# Antibody Fv design against a RelE/ParE family toxin

The target was a bacterial RelE/ParE family toxin from a type II toxin-antitoxin system. Its site combined a strand with neighboring helices carrying both hydrophobic and basic side chains.

Target sequence: MRPIQKLELVLTDTAKSDLRAIGKFIAKDNPKAASDFMLELVNKLFSLAENGVTGPSRDHVRKNFRGFPYRNRCFYFWSIDNQMVVVRILDGHQDIASQDFPTTYS

Starting Fv: VH: QVQLKESGPGLVAPSQSLSITCTVSGFSLTSYDVHWVRQPPGKGLEWLGVILDDSSALYNSALMSRVSISKDNSKSQVFLKMKSLQTDDTAMYYCAREPDDSGGGSGALDYWGQGTSVTVSS VL: QAVVTQESALTTSPGETVTLTCRSSTGAVASVYDANWVQEKPDHLFTGLIGGTSNRVPGVPARFSGSLIGDKAALTITGAQTEDEAIYFCALEFVFIYVFGGGTKLTVL

This is the structural model for those sequences.
């Protein structure tokens, strides 16, 4: 049994851009839902970082790489130096092999 | 020259509605976001919402049942509408611009209007 | 929802370096929020200084810089001048949405 490791949440510029696109998409028809959903996504990310990496691992895709499905999206992140570095937030059915994943965060 | 100028009613009775127009010049509303911010007397700033370059809007969740923001790109005007006013809605109301940033959130609220005073009183 | 906290007042002298700070109730500023700094001068004259935590708005004097210090955002004025006497607001931005702090009144004696 491993102890829970609290991680520092880091959003890359690419992950923030994904969030902006999600927000704009929802806001066209439902501004309240967009504002609420954006807050919900970030609070979930803080919760994941606070509770450590206890969900499914995707180390088989890349070392230290993880994906966490949430609300028809998937958070893609590295676990590096006690940080949860979120690099992309994509629709849950997108082909991750064809997506552009930064090797460093900005 | 970048300018923003707010125009509003000055005095509003309680339970009535507020309409403020922000007229902009020196930039296009299709390339910048415009935010609404208010400052009650002797207090700090409160963000009300934003109208994005694509005409989508986002709002302060505490106020969004009462706040609506829209714009007319061809007239270079942004509109704030707010219903069910109470005396604690008395404030200076400002519009401010933010550059559209395709790189993920590095913009600034760089230019502000001079504000318009709104007093809610019987 | 987040509460943004700033010093209520600071005093400095011309030529001194002064640092204003900005804290979020939800945790470290650096990793999630972008910090913005806005100056208010008499009579309700608002000017943007810093966006994206460290990016100076064009035309803003180089003595103004934005940074992170520990879990807080910081505005540093290196070589304060008498015209820098003003109220300075921090605003934390999360994906279009801003939350403002209460403002810091800077006095330059």

Binder residues carry H: or L: for the heavy or light chain, target residues have no prefix, and numbering is sequential along each chain. All structures and outcomes here were computed, and none was verified by measurement.

In the starting model, CDR-L1 met the strand, where L:Ser31 hydrogen-bonded to the backbone of Leu9 and Leu11. CDR-L3 covered hydrophobic residues including Leu19, Met38 and Val42, while CDR-H2 lay along the stretch from Lys24 to Ser35. Salt bridges joined L:Asp34 to Lys16, L:Glu93 to Arg20 and H:Asp53 to Lys24.

## CDR-L3 and the heavy-chain loops

Step 1, H:Asp54Arg + H:Gly103Tyr + L:Val95Ser, came out about level with the start in the prediction and was not kept. L:Val95 had rested against Leu19, Arg20 and Met38; serine held only Leu19, adding a hydrogen bond to its backbone. Neither new heavy-chain residue made steady contact. H:Asp100 replaced H:Asp53 as the partner of Lys24, and H:Glu98 paired with Arg20, so gains may have offset losses.

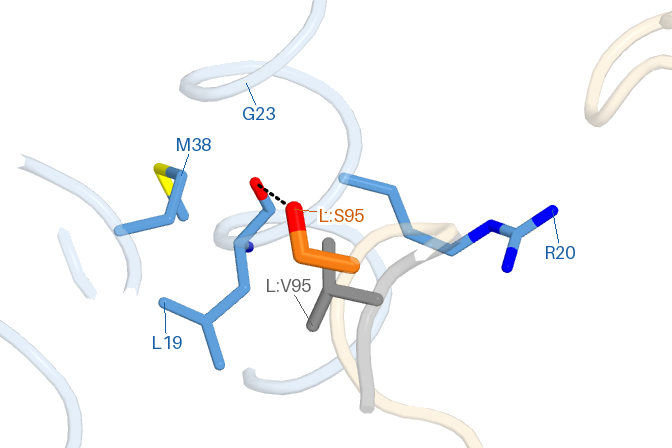
L:Val95Ser beside Leu19, Arg20 and Met38, with the old side chain gray, the new one orange and target residues blue. Throughout, dashed lines are the polar contacts of just the one model drawn; the text follows the consensus of the predictions, so the two can differ.

In step 2, H:Tyr59Trp + H:Gly103Leu + L:Phe96Tyr left predicted binding about the same, and the start was retained. Tryptophan kept the contact with Pro31 and added Lys32 and a backbone hydrogen bond to Ser35, without evident benefit. L:Tyr96 lay against Arg20 and Lys24 as phenylalanine had, while H:Leu103 found no lasting partner.

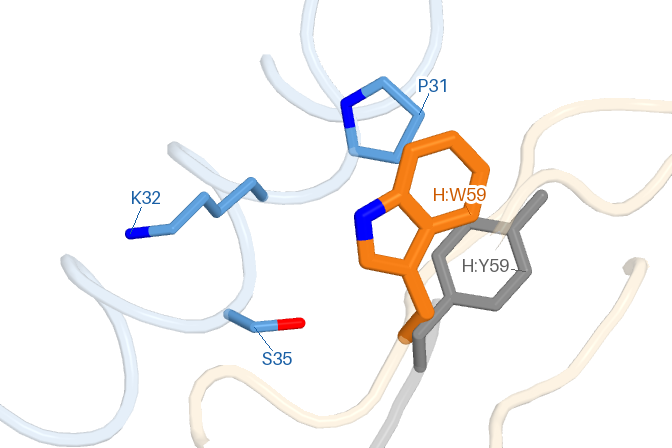
H:Tyr59Trp with Pro31, Lys32 and Ser35.

Step 3 tried H:Gly104Ile alone, which the calculation neither favored nor disfavored, and it was dropped. Neither residue engaged the target steadily, so the added hydrophobic bulk probably had nothing to bury itself against.

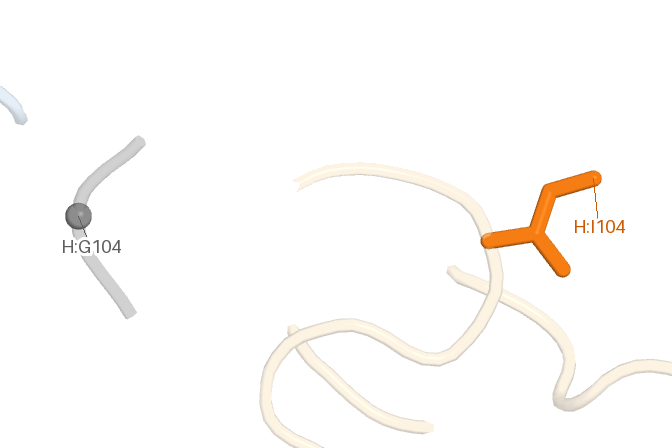
H:Gly104Ile, with the old binder laid onto the new pose and no target residue near enough to draw.

## The strand edge and the helical face

Step 4, H:Asp53Glu + L:Ser31Asp + L:Tyr33Gly, came out far behind the start in the prediction. No reliable pose emerged, so its contacts could not be read. Aspartate at L:31 may have been repelled by nearby Glu8, but lengthening the partner of Lys24 or loosening CDR-L1 with glycine could also have contributed.

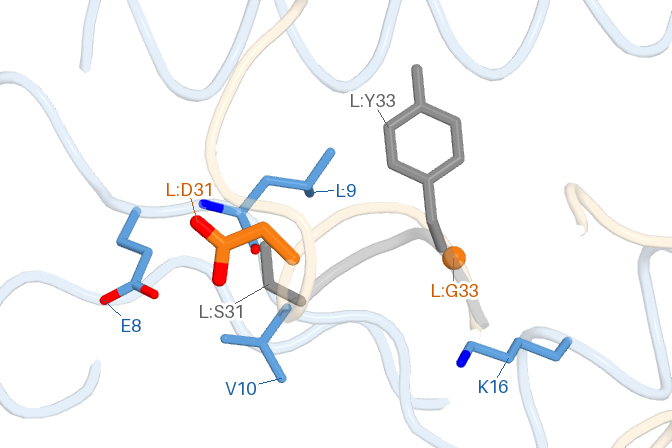
L:Ser31Asp + L:Tyr33Gly laid onto the earlier design's pose, near Glu8, Leu9, Val10 and Lys16.

H:Tyr59Arg + L:Phe94Val + L:Phe96Asp, step 5, was predicted to weaken binding. L:Phe94 had nestled among Leu11, Leu19 and Val42, whereas the shorter valine only skimmed that patch, probably leaving it underfilled. L:Asp96 traded ring packing for a salt bridge to Arg20, but the bridges from L:Glu93 and H:Asp53 disappeared. H:Arg59 made the same contacts as the earlier tryptophan.

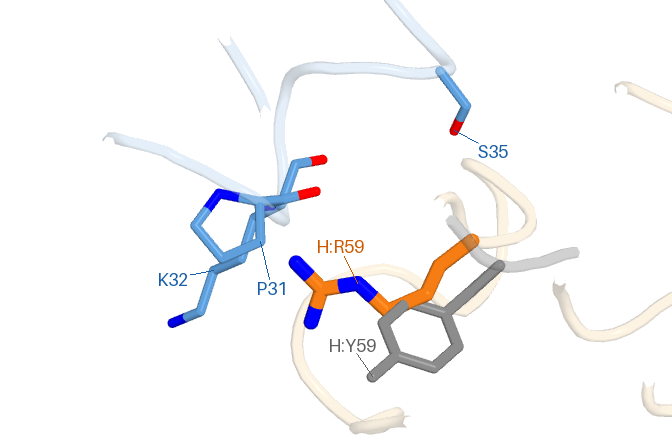
H:Tyr59Arg with Pro31, Lys32 and Ser35.

Step 6 combined H:Gly105Glu + L:Phe94Tyr + L:Phe96Gly and was disfavored by the calculation. L:Tyr94 touched Leu39 and Val42 but gave up Leu11 and Leu19, perhaps because its hydroxyl suited that nonpolar patch poorly. Glycine at L:96 removed the ring that had covered Arg20 and Lys24, and H:Glu105 brought a negative charge close to Asp13.

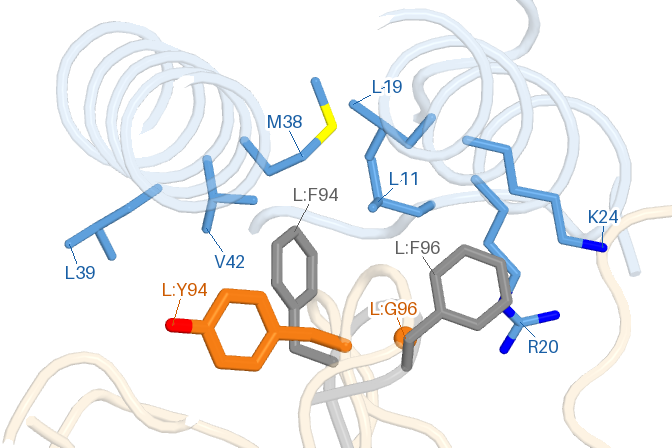
L:Phe94Tyr + L:Phe96Gly amid Leu11, Leu19, Arg20, Lys24, Leu39 and Val42.

With H:Asp54Tyr + H:Ala57Met + H:Gly103Asn, step 7 fell behind the start in the prediction. H:Tyr54 settled against Lys24, which aspartate had only grazed, but the H:Asp53 salt bridge to that lysine was lost, as was the contact of H:Tyr59 with Pro31. H:Met57 brushed the surface and H:Asn103 made no steady contact, apparently offering little compensation.

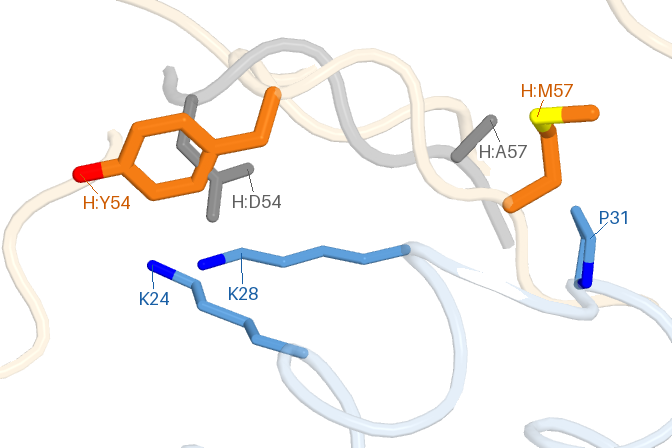
H:Asp54Tyr + H:Ala57Met near Lys24, Lys28 and Pro31.

Step 8, H:Leu58Ile + H:Gly105Asp + L:Val95Thr, made little difference to predicted binding and was not carried forward. Packing at H:58 moved from Ala34 and Ser35 to Met38. Threonine, similar in shape to valine, retained Leu19 and Met38 but not Arg20. H:Asp105 sat near Asp13, suggesting that this charge pairing alone did not account for step 6.

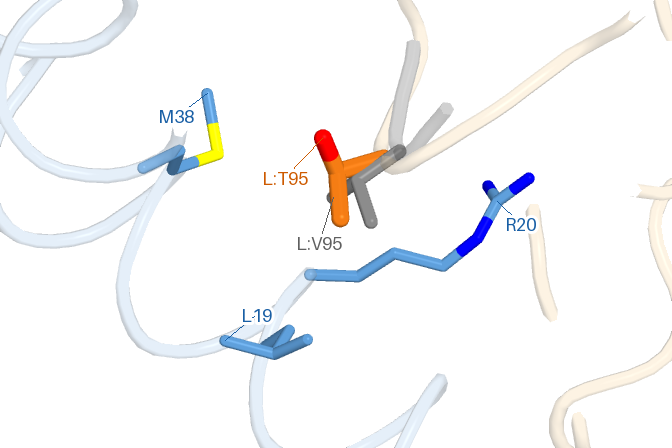
L:Val95Thr with Leu19, Arg20 and Met38.

## The light-chain loops around Leu11

Step 9 introduced H:Ala57Phe + H:Gly105Trp + L:Val32Tyr and was predicted to weaken binding, leaving the start as the best design so far. L:Val32 had touched Leu9 and Phe46; tyrosine reached Leu11, Val42 and Phe46, while neighboring L:Ser31 lost its hydrogen bond to Leu9. The larger ring may have shifted the loop along the strand. H:Phe57 gained Pro31, and H:Trp105 had no stable partner.

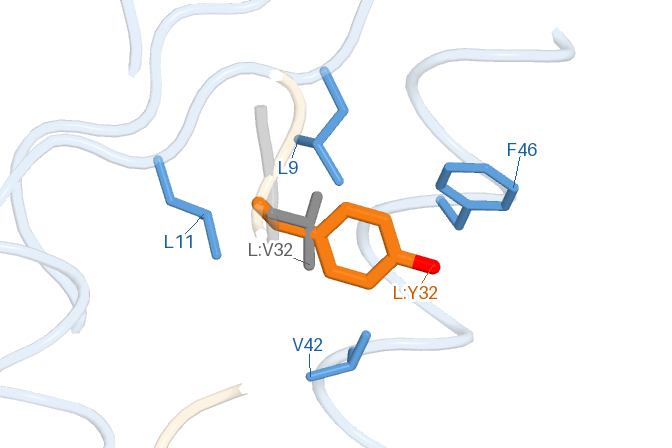
L:Val32Tyr among Leu9, Leu11, Val42 and Phe46.

Step 10, H:Ala57Val + L:Glu93Tyr + L:Phe94Leu, came out ahead in the prediction and became the best design so far. L:Leu94 kept Leu11 and Val42 and exchanged Leu19 for Lys16, H:Val57 reached Pro31, and the L:Val32 backbone gained a hydrogen bond to Lys16. The salt bridges from L:Glu93 to Arg20 and L:Asp34 to Lys16 were lost. A better fit of leucine to the hydrophobic patch may have outweighed them, though that edit was not isolated.

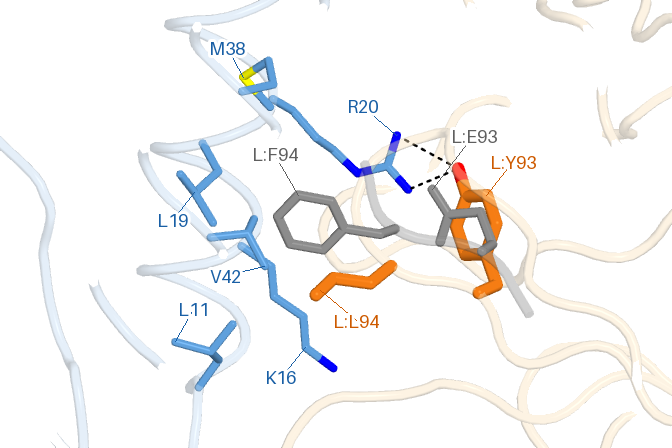
L:Phe94Leu + L:Glu93Tyr with Leu11, Lys16, Leu19, Arg20 and Val42.

In step 11, L:Thr26Phe + L:Val32Trp + L:Val95Asp was strongly disfavored by the calculation relative to the step 10 design. The model could not place the binder with confidence. L:Thr26 and L:Val32 had both leaned on Phe46, so large rings may have crowded that area, while aspartate would have put a charge against nonpolar Leu19 and Met38.

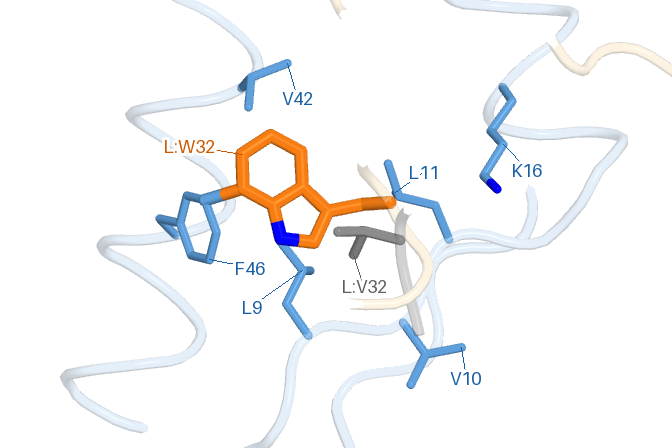
L:Val32Trp laid onto the earlier design's pose, near Leu9, Leu11, Val42 and Phe46.

H:Asp54Asn + H:Gly105Ala + L:Val32Ile, step 12, was predicted to weaken binding greatly and was discarded. Isoleucine retained valine's contacts with Leu9, Leu11, Lys16 and Phe46 and added Val10. H:Asn54 moved against Lys24, and H:Ala105, like the glycine before it, made no steady contact. These contacts did not explain so large a setback.

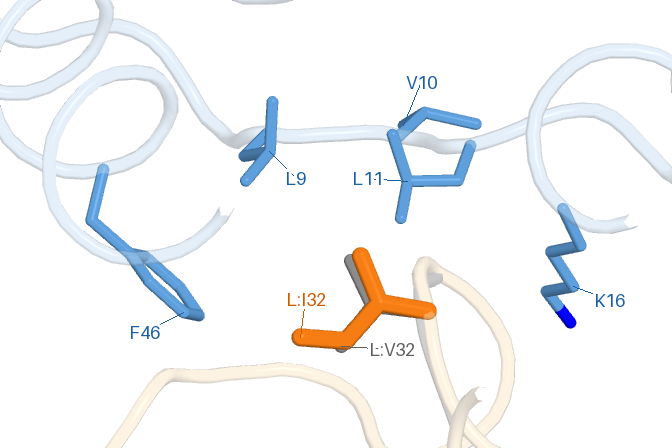
L:Val32Ile with Leu9, Val10, Leu11, Lys16 and Phe46.

Step 13 made the single edit L:Ser31Asn, which was predicted to strengthen binding and was carried forward. Asparagine preserved the packing against Val10 and the backbone pairing with Leu11, but hydrogen-bonded to Glu8 where serine had bonded to the Leu9 backbone. Its longer, neutral amide probably suited the acidic neighbor, to which the aspartate of step 4 could not ordinarily have donated a side-chain hydrogen bond.

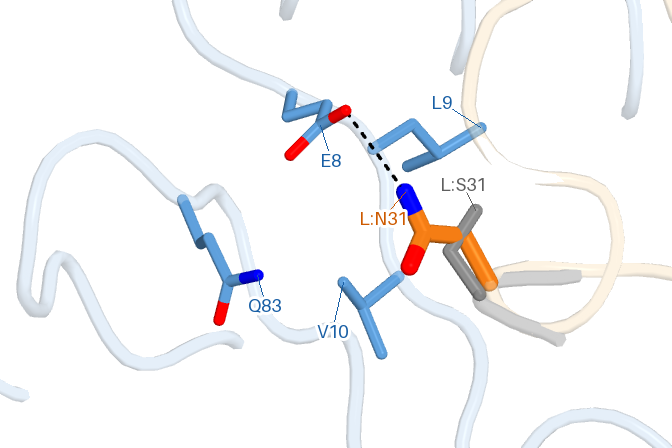
L:Ser31Asn beside Glu8, Leu9, Val10 and Gln83.

## The helices under CDR-L3 and CDR-H2

Step 14, H:Asp54Asn + L:Tyr33Met + L:Phe96Thr, came out behind the step 13 design in the prediction. H:Asp54 had by then formed a salt bridge with Lys24, which asparagine reduced to packing. L:Thr96 left Arg20 and Lys24 for Ser35 and Met38, and L:Met33 remained marginal. New salt bridges from H:Asp33 to Arg20 and H:Asp53 to Lys24 apparently did not make up for the missing ring and lost packing at Pro31, Ala34 and Phe46.

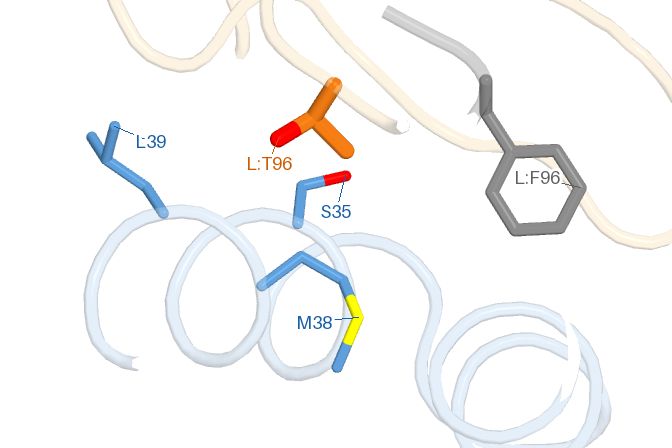
L:Phe96Thr near Ser35, Met38 and Leu39, with the old binder laid onto the new pose.

Step 15 tried H:Leu58Asn + L:Val32Gly + L:Leu94Phe, and the calculation disfavored it heavily. It yielded no trustworthy pose. Glycine removed the side chain that had met Leu9, Leu11 and Phe46, and asparagine replaced a nonpolar contact with Ala34. Either was a plausible cause, and restoring phenylalanine may also have undone part of the step 10 gain.

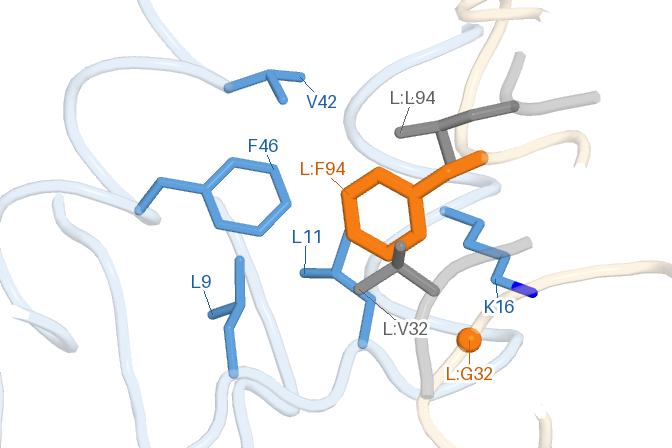
L:Leu94Phe + L:Val32Gly with Leu9, Leu11, Lys16, Val42 and Phe46.

The reversion H:Val57Ala, step 16, left the prediction essentially unchanged, so valine stayed. Alanine only grazed Pro31, while H:Ser56 picked up Ala27 and L:Asn31 packed against Glu8. This suggested that the step 10 gain had come mainly from its light-chain edits.

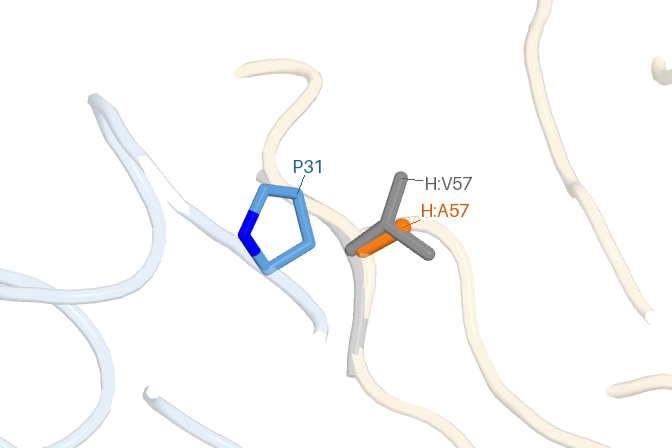
H:Val57Ala next to Pro31.

Step 17, H:Ser56Gly + L:Val95Ala + L:Phe96Tyr, was favored by the calculation and became the best design so far. L:Ala95 kept Leu19 and Arg20 while releasing Lys16 and Met38, and L:Tyr96 preserved the ring contacts with Arg20 and Lys24. H:Gly56 itself hardly touched the target, but H:Val57 gained a backbone-to-backbone hydrogen bond with Ala27, which H:Leu58 also reached. Lys24 switched its salt bridge from H:Asp54 to H:Asp53, and backbone hydrogen bonds from H:Met64 to Lys32 and L:Val32 to Lys16 were lost. Smaller residues may have let CDR-H2 settle closer, though no single edit could be credited.

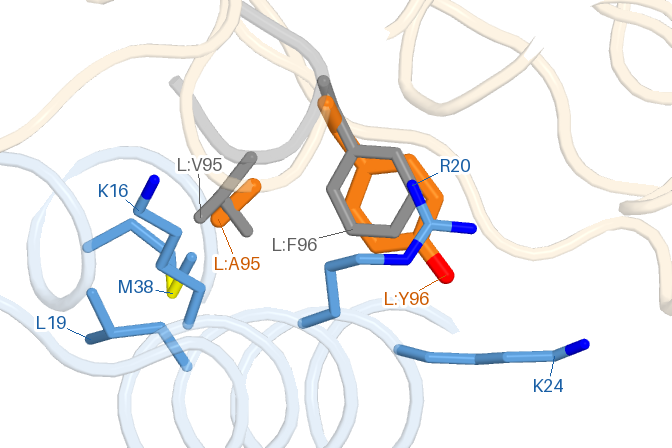
L:Val95Ala + L:Phe96Tyr with Lys16, Leu19, Arg20, Lys24 and Met38.

In step 18, H:Glu98Val came out about even with that design in the prediction and was not adopted. Valine gave up the salt bridge to Arg20, and L:Tyr93 lost its hydrogen bond to the same arginine, while H:Met64 regained its bond to Lys32. These polar contacts with Arg20 seemed to add little net benefit, perhaps because water could replace them.

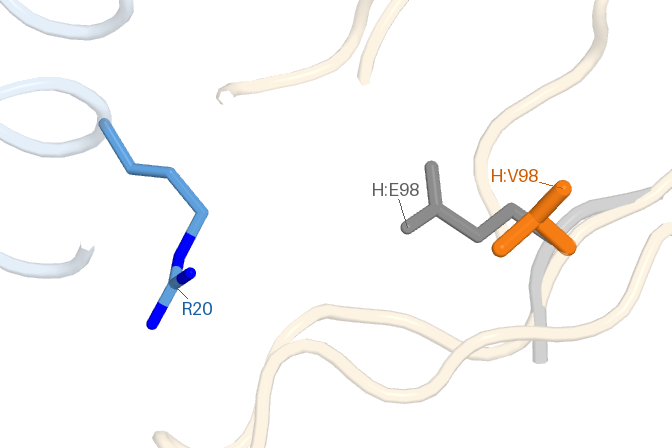
H:Glu98Val next to Arg20.

## The whole interface

The best design overall came from step 17 and stood far ahead of the start in the prediction, with a confidently modelled interface. It carried H:Ser56Gly + H:Ala57Val + L:Ser31Asn + L:Glu93Tyr + L:Phe94Leu + L:Val95Ala + L:Phe96Tyr.

Final Fv: VH: QVQLKESGPGLVAPSQSLSITCTVSGFSLTSYDVHWVRQPPGKGLEWLGVILDDSGVLYNSALMSRVSISKDNSKSQVFLKMKSLQTDDTAMYYCAREPDDSGGGSGALDYWGQGTSVTVSS VL: QAVVTQESALTTSPGETVTLTCRSSTGAVANVYDANWVQEKPDHLFTGLIGGTSNRVPGVPARFSGSLIGDKAALTITGAQTEDEAIYFCALYLAYIYVFGGGTKLTVL

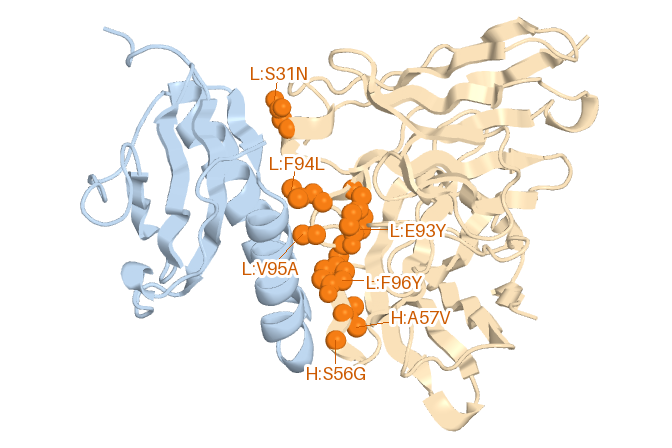
The final complex, with the target pale blue, the binder pale orange and side chains that differ from the start as orange spheres.

At the strand, the predictions favored a neutral hydrogen-bond donor facing Glu8, and L:Asn31 was the only gain traced to a single edit. Beside it they favored keeping L:Val32 against Leu9 and Phe46. Every replacement there, even isoleucine, belonged to a disfavored variant, although always alongside other edits.

Across the helices, the favored combination had leucine at L:94 to fill the patch of Leu11, Leu19 and Val42, with tyrosine at L:93. It also had a small, uncharged residue at L:95 against Leu19 and an aromatic ring at L:96 over Arg20 and Lys24. CDR-H2 supplied an aspartate for Lys24, glycine at H:56, and close packing around Ala27, Pro31 and Ala34.

The changes to avoid, all inferred from combined edits, were acids at L:31 or L:95, valine or tyrosine at L:94, and loss of the ring at L:96. Larger side chains at H:103 to H:105 brought no predicted gain, and the H:Glu98 salt bridge appeared dispensable. Despite the site's basic residues, the predictions favored well-sized light-chain packing and a matched hydrogen bond at the strand over added negative charge.